The target is an extracellular solute-binding protein from Dermabacter.

Target sequence: KQLGIPIDIGPTALFYRIDVFEEAGLPSEPAELEAAIREWDAYFELGKELIAKKPGTYLIRNSSGIFSTAYRQSGKGFIDENQMFIGDQDHIRKAWDLSVKANAAGINAALDSQSADSAAAVNEGRLPADFGASWHLADMKVDAPETAGKWRVCKHPGEAVNQGGSFLTIPKGAKDPKKSFEVLSFILNAKNQAVEYTFSGNFPAAPEAHSMPEVDGAVEFLGGQKAAEVFSAAAETVRPLYEDPNSESVIAPFTAELEQIESTGKDP

Starting nanobody, numbered sequentially along the chain: QLQLVESGGGLVQAGGSMRLSCAASRNIGNYWMGWHRQAPGKQRELVAKINGDTPEYADSVKGRFTISRDNTKNTVYLQMNSLKVEDTAVYYCAAKERGSSPIYWGQGTQVTVSS

Co-folded model of the target and the binder:
Amino acid sequence: KQLGIPIDIGPTALFYRIDVFEEAGLPSEPAELEAAIREWDAYFELGKELIAKKPGTYLIRNSSGIFSTAYRQSGKGFIDENQMFIGDQDHIRKAWDLSVKANAAGINAALDSQSADSAAAVNEGRLPADFGASWHLADMKVDAPETAGKWRVCKHPGEAVNQGGSFLTIPKGAKDPKKSFEVLSFILNAKNQAVEYTFSGNFPAAPEAHSMPEVDGAVEFLGGQKAAEVFSAAAETVRPLYEDPNSESVIAPFTAELEQIESTGKDP
Amino acid sequence: QLQLVESGGGLVQAGGSMRLSCAASRNIGNYWMGWHRQAPGKQRELVAKINGDTPEYADSVKGRFTISRDNTKNTVYLQMNSLKVEDTAVYYCAAKERGSSPIYWGQGTQVTVSS
Repeated sequence: KQLGIPIDIGPTALFYRIDVFEEAGLPSEPAELEAAIREWDAYFELGKELIAKKPGTYLIRNSSGIFSTAYRQSGKGFIDENQMFIGDQDHIRKAWDLSVKANAAGINAALDSQSADSAAAVNEGRLPADFGASWHLADMKVDAPETAGKWRVCKHPGEAVNQGGSFLTIPKGAKDPKKSFEVLSFILNAKNQAVEYTFSGNFPAAPEAHSMPEVDGAVEFLGGQKAAEVFSAAAETVRPLYEDPNSESVIAPFTAELEQIESTGKDP
Repeated sequence: QLQLVESGGGLVQAGGSMRLSCAASRNIGNYWMGWHRQAPGKQRELVAKINGDTPEYADSVKGRFTISRDNTKNTVYLQMNSLKVEDTAVYYCAAKERGSSPIYWGQGTQVTVSS
């Protein structure tokens, strides 16, 4: 049996433009927004309100982000630990229904996450919100540097989910698995994880690292917010999720269908 | 499955210069690249990183070290000038693909600065 030592995790939060939310008359301080969007339906109503106040401004990039977040909140994916396909079960159907509901609310820009159009929309404030793990912040600094100081983070609807996360593994045939585990644990202590965060943006798995200076400081890109408070709280609630190496290929048809529904109005 | 191979380390006298190279097994255009070092008995530390075209440096090396990348050669460099005995360490190249969490590490190259 393979042993793993977690070295980082990717608890998700809502990244949003506080300036755009203020201009739209929406709850804009992190605690106020967080309280206003605890439930998915409230988030969708906020998205409708945003569009009404600022036409051409969308709360959601595309429905696939909602889909991915929602099924991960169940603690189940598409393939279980026994290599069985479970993508036909209720957790996927519920996540699908939620993503279709988001599209029906008209709050999605229907943009591919990696497109130039998506990057321009982020920079121009037309996509003022996105779900992401802590490492998403580092990507934003590169993709949208002129928006520095205008972003905040808070909890998104429902429980946080894990996006990413890394393990070091000890092969089943290791000569002394207990000794190997002790050595790896020593090497991967909380301080090392905190230092790693400064390179990668990957949030430390060890709770002791969350209060270290490398992690817990004010973030200039987020207007001085101490983002680690949000990600640390999120990390405490994230459900474990098995992610099989083949999951991406199984998920791809669902993502493609959601994109087609968004772009053409295809019947769900 | 990105593989990183460091080269260029060795022995150098204090005040001297040295350039480390890190060759990647495939295109690094979508990767964050960095250099870490670990001196004997000390914690590994981030020395420099480059996100896109923007470098960042540890305070201990600012003004002396320069990180750069050449995406056409899949290589990242660390130019080290005005070397001090305190810079003696094993230097590791690291890479992280954007939008993803795994970090890939090289096996390291020894830099020894003699007084």

All structures and binding effects here are computed estimates, still to be confirmed by experiment.

## Trial 1

What does A95Y+K96Q+R98M do in the binder's CDR3 loop?

The predicted effect is strongly negative, so the starting design remains the current lead. Binder Arg98 forms salt bridges with target Asp139 and Asp143, Lys96 rests against target Ser200, and Ala95 grazes target Phe199. The variant cannot be placed reliably. Losing two positive charges and adding a bulky ring may both contribute.

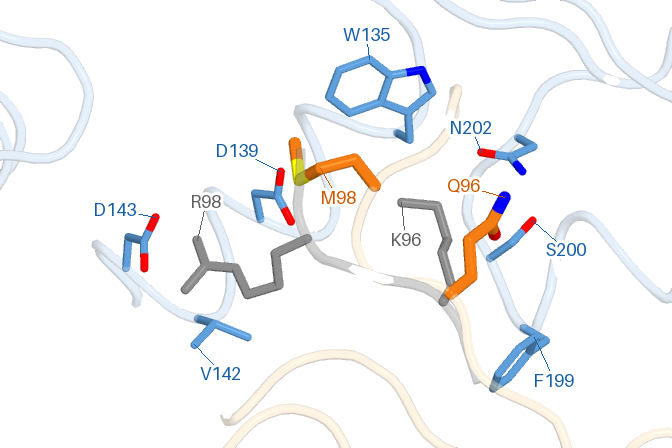
R98M and K96Q on the earlier pose near target Asp139, Asp143 and Ser200, with old side chains gray, new ones orange and target residues blue. Here and below, any dashes link polar atoms that lie close in one sampled model; the text goes by what most predictions agree on, which may be fewer bonds.

## Trial 2

How does S100K+S101K fare further along CDR3?

It underperforms in silico. Binder Ser100 brushes target Trp135, while Ser101 lies against target Gly164 and hydrogen bonds with target Gly165 and Asn202. With two lysines, no dependable binding geometry emerges, possibly because long, positive side chains suit this patch poorly.

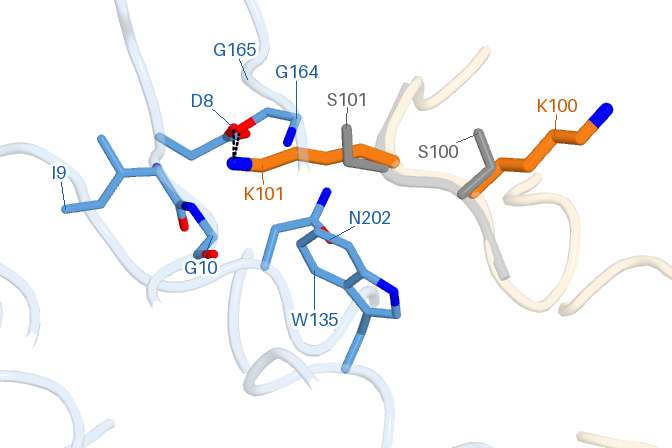
S101K and S100K near target Trp135, Gly164, Gly165 and Asn202.

## Trial 3

What follows from N51Y+S100E, in CDR2 and CDR3?

The predicted effect is positive, and this becomes the current lead. Binder Tyr51 meets target Val142 as asparagine did, perhaps offering more nonpolar surface, while Glu100 only skims target Trp135. Elsewhere, binder Trp32 gains contact with target Phe199, and binder Ser101 with target Trp135. Neither mutation can be credited alone.

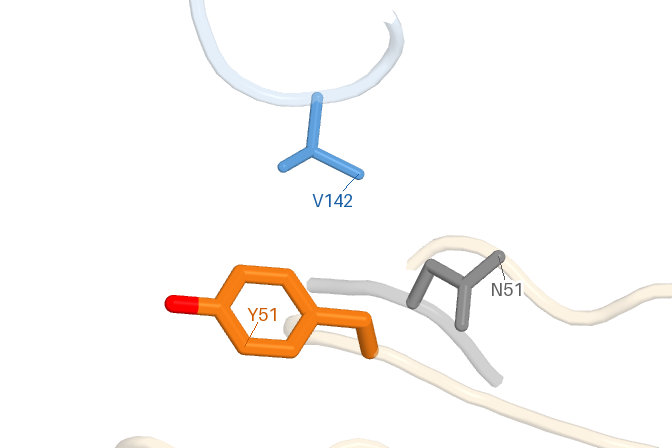
N51Y beside target Val142.

## Trial 4

How does W32L+E97L, spanning CDR1 and CDR3, compare?

It underperforms in silico by a wide margin. Binder Trp32 covers target Ala138, Val142 and Phe199, whereas binder Glu97 has no stable contact. The variant's placement is uncertain. Leucine may be too small to span that nonpolar surface, though the glutamate could matter indirectly.

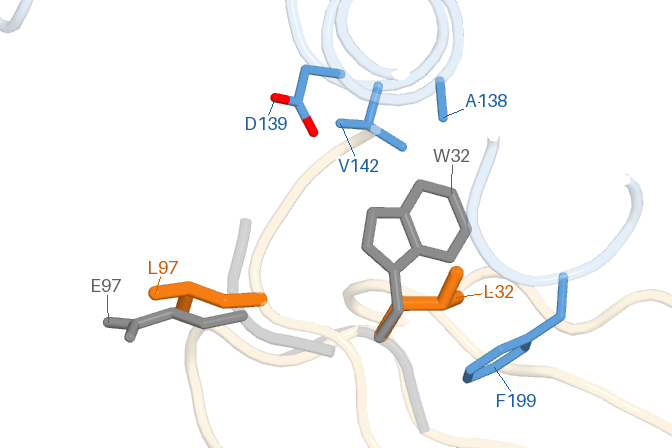
W32L and E97L on the earlier pose, with target Ala138, Val142 and Phe199.

## Trial 5

What happens with E100K+S101N+I103V in CDR3?

The variant outperforms the current lead in silico and replaces it. Binder Asn101 keeps the backbone hydrogen bond to target Asn202 and adds bonds to target Asp8, Ser166, Asn202 and the Gly165 backbone. Its amide, both donor and acceptor, may suit this polar patch. Binder Val103 touches target Glu196 and Phe199, where isoleucine touched Glu196 and Ser200. Binder Lys100 finds no lasting partner, and binder Trp105 loses target Glu196.

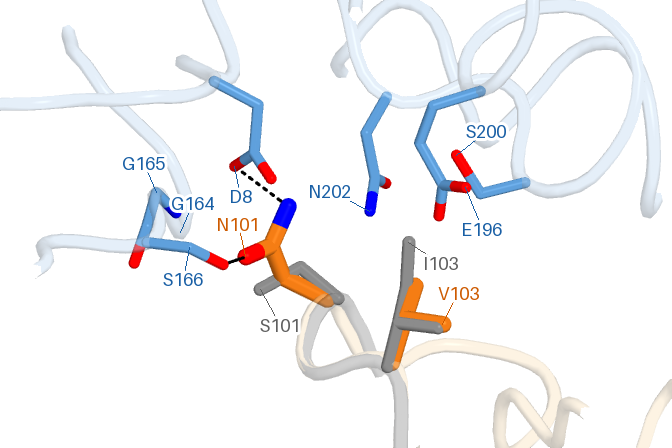
S101N and I103V among target Asp8, Ser166, Glu196 and Asn202.

## Trial 6

What is the effect of A94S+R98Q+V103D in CDR3?

The predicted effect is sharply negative, with no convincing bound arrangement. Binder Ala94 and Val103 both touch target Phe199, and binder Arg98 pairs with target Asp143. The mutations remove that charge pair, put polar groups by the aromatic ring and bring an acid near target Glu196, any of which could be costly.

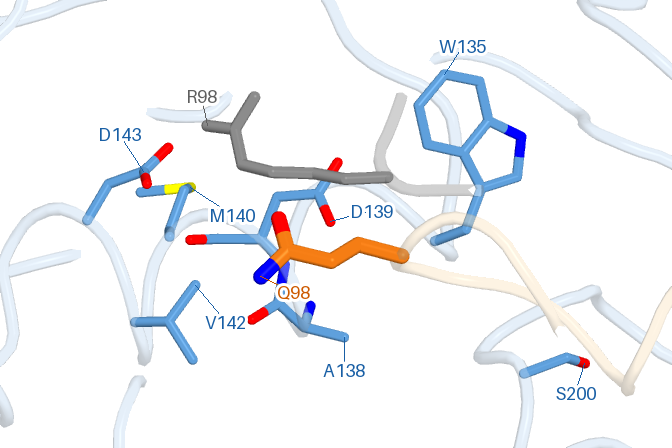
R98Q on the earlier pose, near target Asp139 and Asp143.

## Trial 7

What comes of Y51N+N101S, which restores two starting residues?

The pair underperforms in silico. Binder Asn51 hardly reaches target Val142, and binder Ser101 lacks the asparagine's side-chain bonds to target Asp8, Ser166 and Asn202. Binder Trp32 also trades target Phe199 for Asp139. This supports keeping the tyrosine and asparagine, without separating their contributions.

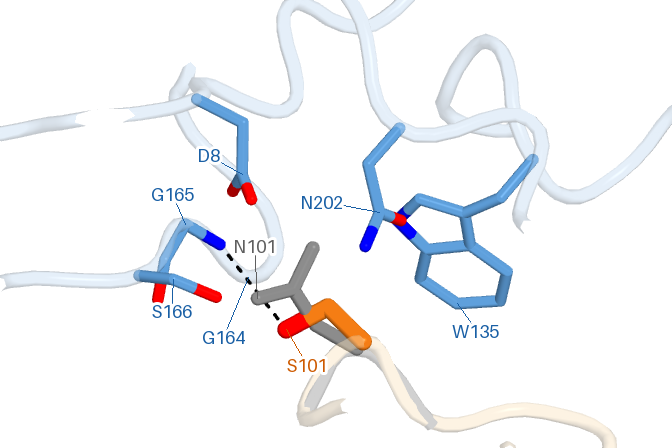
N101S near target Asp8, Ser166 and Asn202.

## Trial 8

How does the design respond to G29V+K100E, in CDR1 and CDR3?

The predicted effect is positive, and both mutations carry forward. Unlike the lysine, binder Glu100 settles against target Trp135, Gln163 and Gly164, hydrogen bonding to the glycine's backbone. Binder Lys96 gains a bond to the backbone of target Ser200, although binder Asn101 loses its bonds to target Asp8 and Gly165. Binder position 29 has no persistent contact before or after, so Glu100 is the likelier, but unproven, contributor.

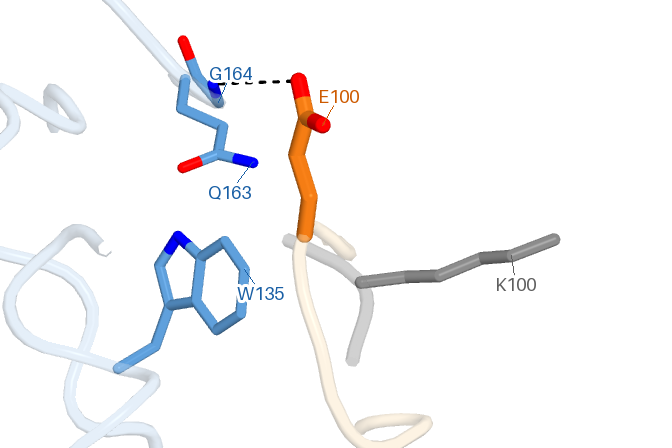
K100E beside target Trp135, Gln163 and Gly164.

## Trial 9

Where does Y51N+R98K leave the design?

It underperforms heavily in silico. Binder Lys98 keeps the salt bridge to target Asp143 but lacks arginine's contact with target Asp139, and binder Asn51 only grazes target Val142. Binder Lys49 and Lys96 each lose a hydrogen bond to the target backbone. Side-chain shape may therefore matter as well as charge.

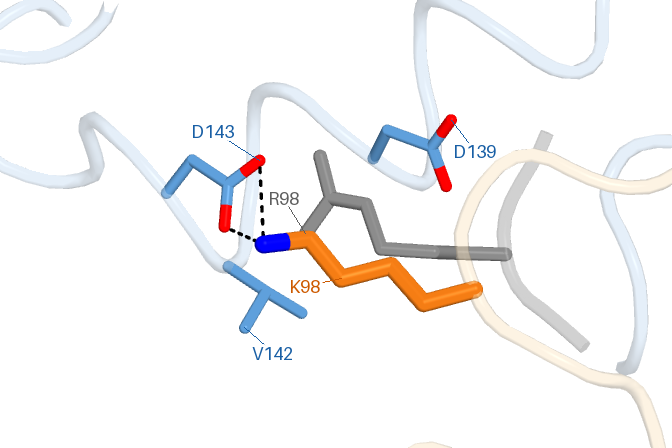
R98K near target Asp139, Val142 and Asp143.

## Trial 10

What about E100V+V103R in CDR3?

A large negative effect is predicted, and the binder's position becomes uncertain. Valine cannot reproduce binder Glu100's side-chain bond to target Gly164. Arginine may also be too large where binder Val103 fits against target Glu196 and Phe199, despite the nearby opposite charge.

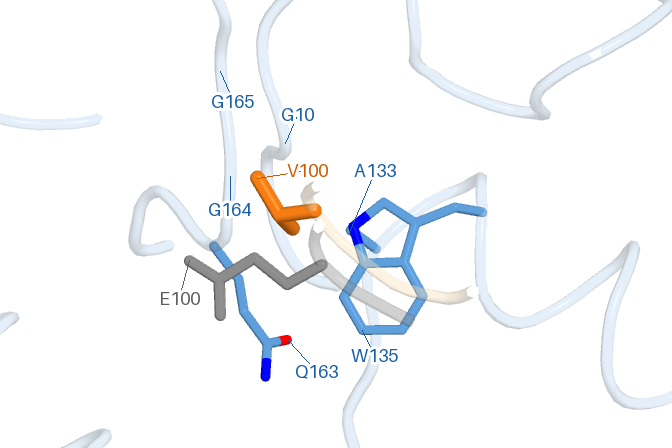
E100V on the earlier pose, near target Trp135, Gln163 and Gly164.

## Trial 11

What does G34A+G99R do to CDR1 and CDR3?

The variant greatly underperforms in silico. Binder Ala34 meets target Phe199 more fully than glycine did. Binder Arg99 retains the backbone bond to target Asp139 while adding contact with target Gln114 and a salt bridge to target Asp143. These gains do not explain the result. The cost may lie elsewhere: binder Lys49 and Lys96 lose bonds to the target backbone, and binder Glu100 loses target Trp135.

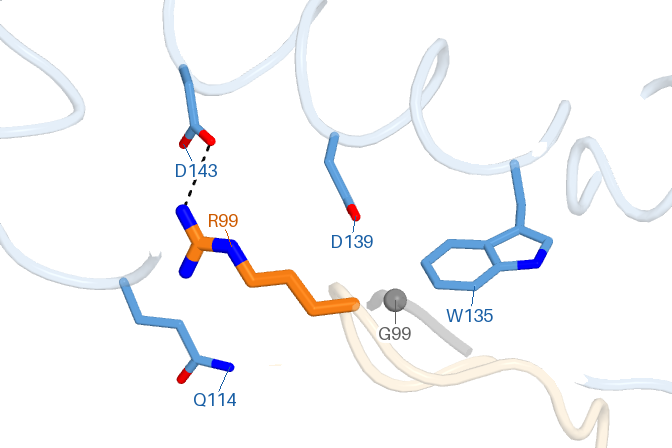
G99R among target Gln114, Asp139 and Asp143.

## Trial 12

How does E100S+V103I, a return to two starting CDR3 residues, perform?

Its predicted effect is strongly negative. Binder Ser100 only brushes the target, giving up glutamate's packing and its bond to target Gly164. Binder Ile103 keeps target Phe199 but exchanges target Glu196 for Ser200, whose backbone bond with binder Lys96 disappears. New hydrogen bonds from binder Asn101 apparently do not compensate.

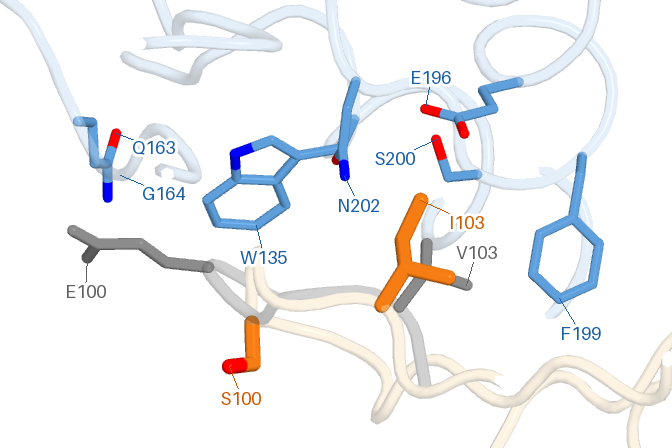
V103I and E100S with target Trp135, Gly164, Glu196, Phe199 and Ser200.

## Trial 13

What results from K96H+P102Y in CDR3?

In silico it underperforms severely, with no trustworthy placement. Binder Lys96 lies along target Phe199 and Ser200 and bonds to the latter's backbone, which the shorter histidine may not reach. Binder Pro102 scarcely meets target Ser166 and Asn202, but its rigid ring could help shape the loop.

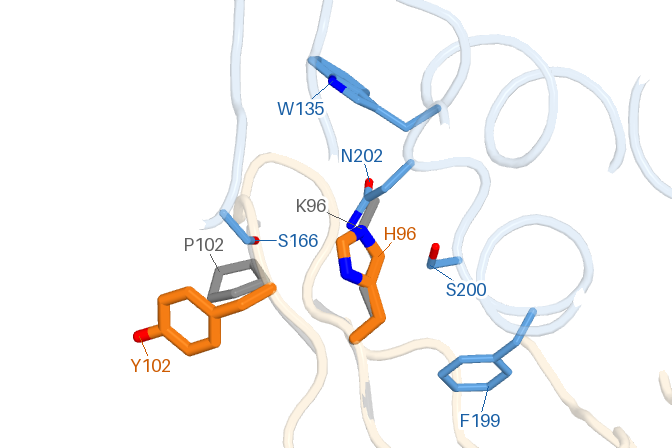
K96H and P102Y on the earlier pose, near target Ser166, Phe199, Ser200 and Asn202.

## Trial 14

How does CDR2 respond to K49Y+Y51E?

The predicted effect is very negative, and the complex cannot be modelled confidently. Binder Lys49 donates hydrogen bonds to the backbone of target Thr198 and Phe199, an arrangement tyrosine is unlikely to copy. Replacing binder Tyr51 with glutamate would also put a charge against nonpolar target Val142.

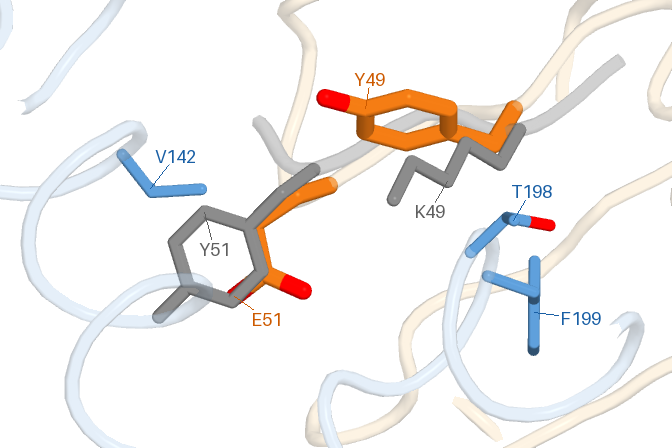
K49Y and Y51E near target Val142, Thr198 and Phe199.

## Trial 15

What changes with E100I+N101K in CDR3?

This variant underperforms in silico. Binder Ile100 preserves contact with target Trp135, Gln163 and Gly164, and binder Lys101 keeps the backbone bond to target Asn202. The visible loss is glutamate's hydrogen bond to target Gly164, suggesting that packing alone is less favorable, although the lysine may share the cost.

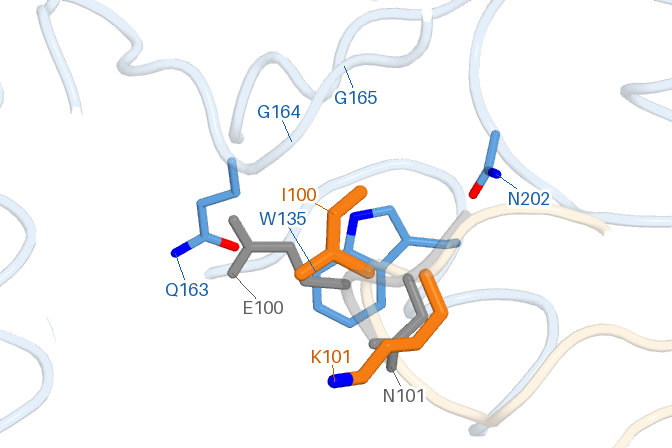
E100I and N101K beside target Trp135, Gln163, Gly164 and Asn202.

## Trial 16

How does G34I+Y51F+N101E, with one mutation in each CDR, fare?

The predicted effect is large and negative, leaving no reliable bound structure. Isoleucine may crowd target Phe199, which binder Gly34 just reaches. Replacing binder Asn101, bonded to target Asn202, with glutamate could repel nearby target Asp8. Binder Phe51 keeps an aromatic ring, and its separate effect is unknown.

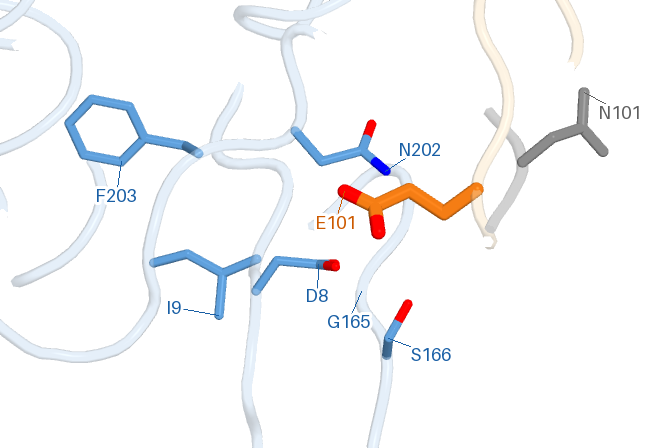
N101E on the earlier pose, near target Asp8, Ser166 and Asn202.

## What the target favors

Which design ranks best overall?

The trial 8 design, which differs from the start by G29V+N51Y+S100E+S101N+I103V, far outperforms it in silico. Its interface is predicted with moderate confidence.

Final sequence: QLQLVESGGGLVQAGGSMRLSCAASRNIVNYWMGWHRQAPGKQRELVAKIYGDTPEYADSVKGRFTISRDNTKNTVYLQMNSLKVEDTAVYYCAAKERGENPVYWGQGTQVTVSS

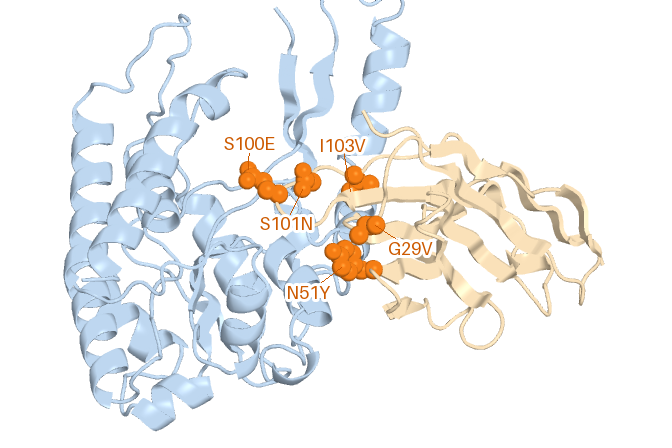
The final complex, with the target pale blue, the binder pale orange and side chains that differ from the start as orange spheres.

What does this target want from a binder?

The predictions favor surrounding target Phe199 with binder Trp32, framework His36 and Leu46, and compact, nonpolar Ala94 and Val103, while binder Tyr51 covers target Val142. They also favor well-placed polar groups: binder Lys49 and Lys96 for the target backbone from Thr198 to Ser200, Arg98 for target Asp139 and Asp143, Glu100 for target Gly164, and neutral Asn101 beside target Asn202.

Variants score poorly in silico when they enlarge binder Gly34 or Gly99, put a charge at binder position 101 or 103, or replace binder Trp32, Lys49, Lys96 or Arg98. Because every trial combines mutations, these preferences for single positions remain inferences.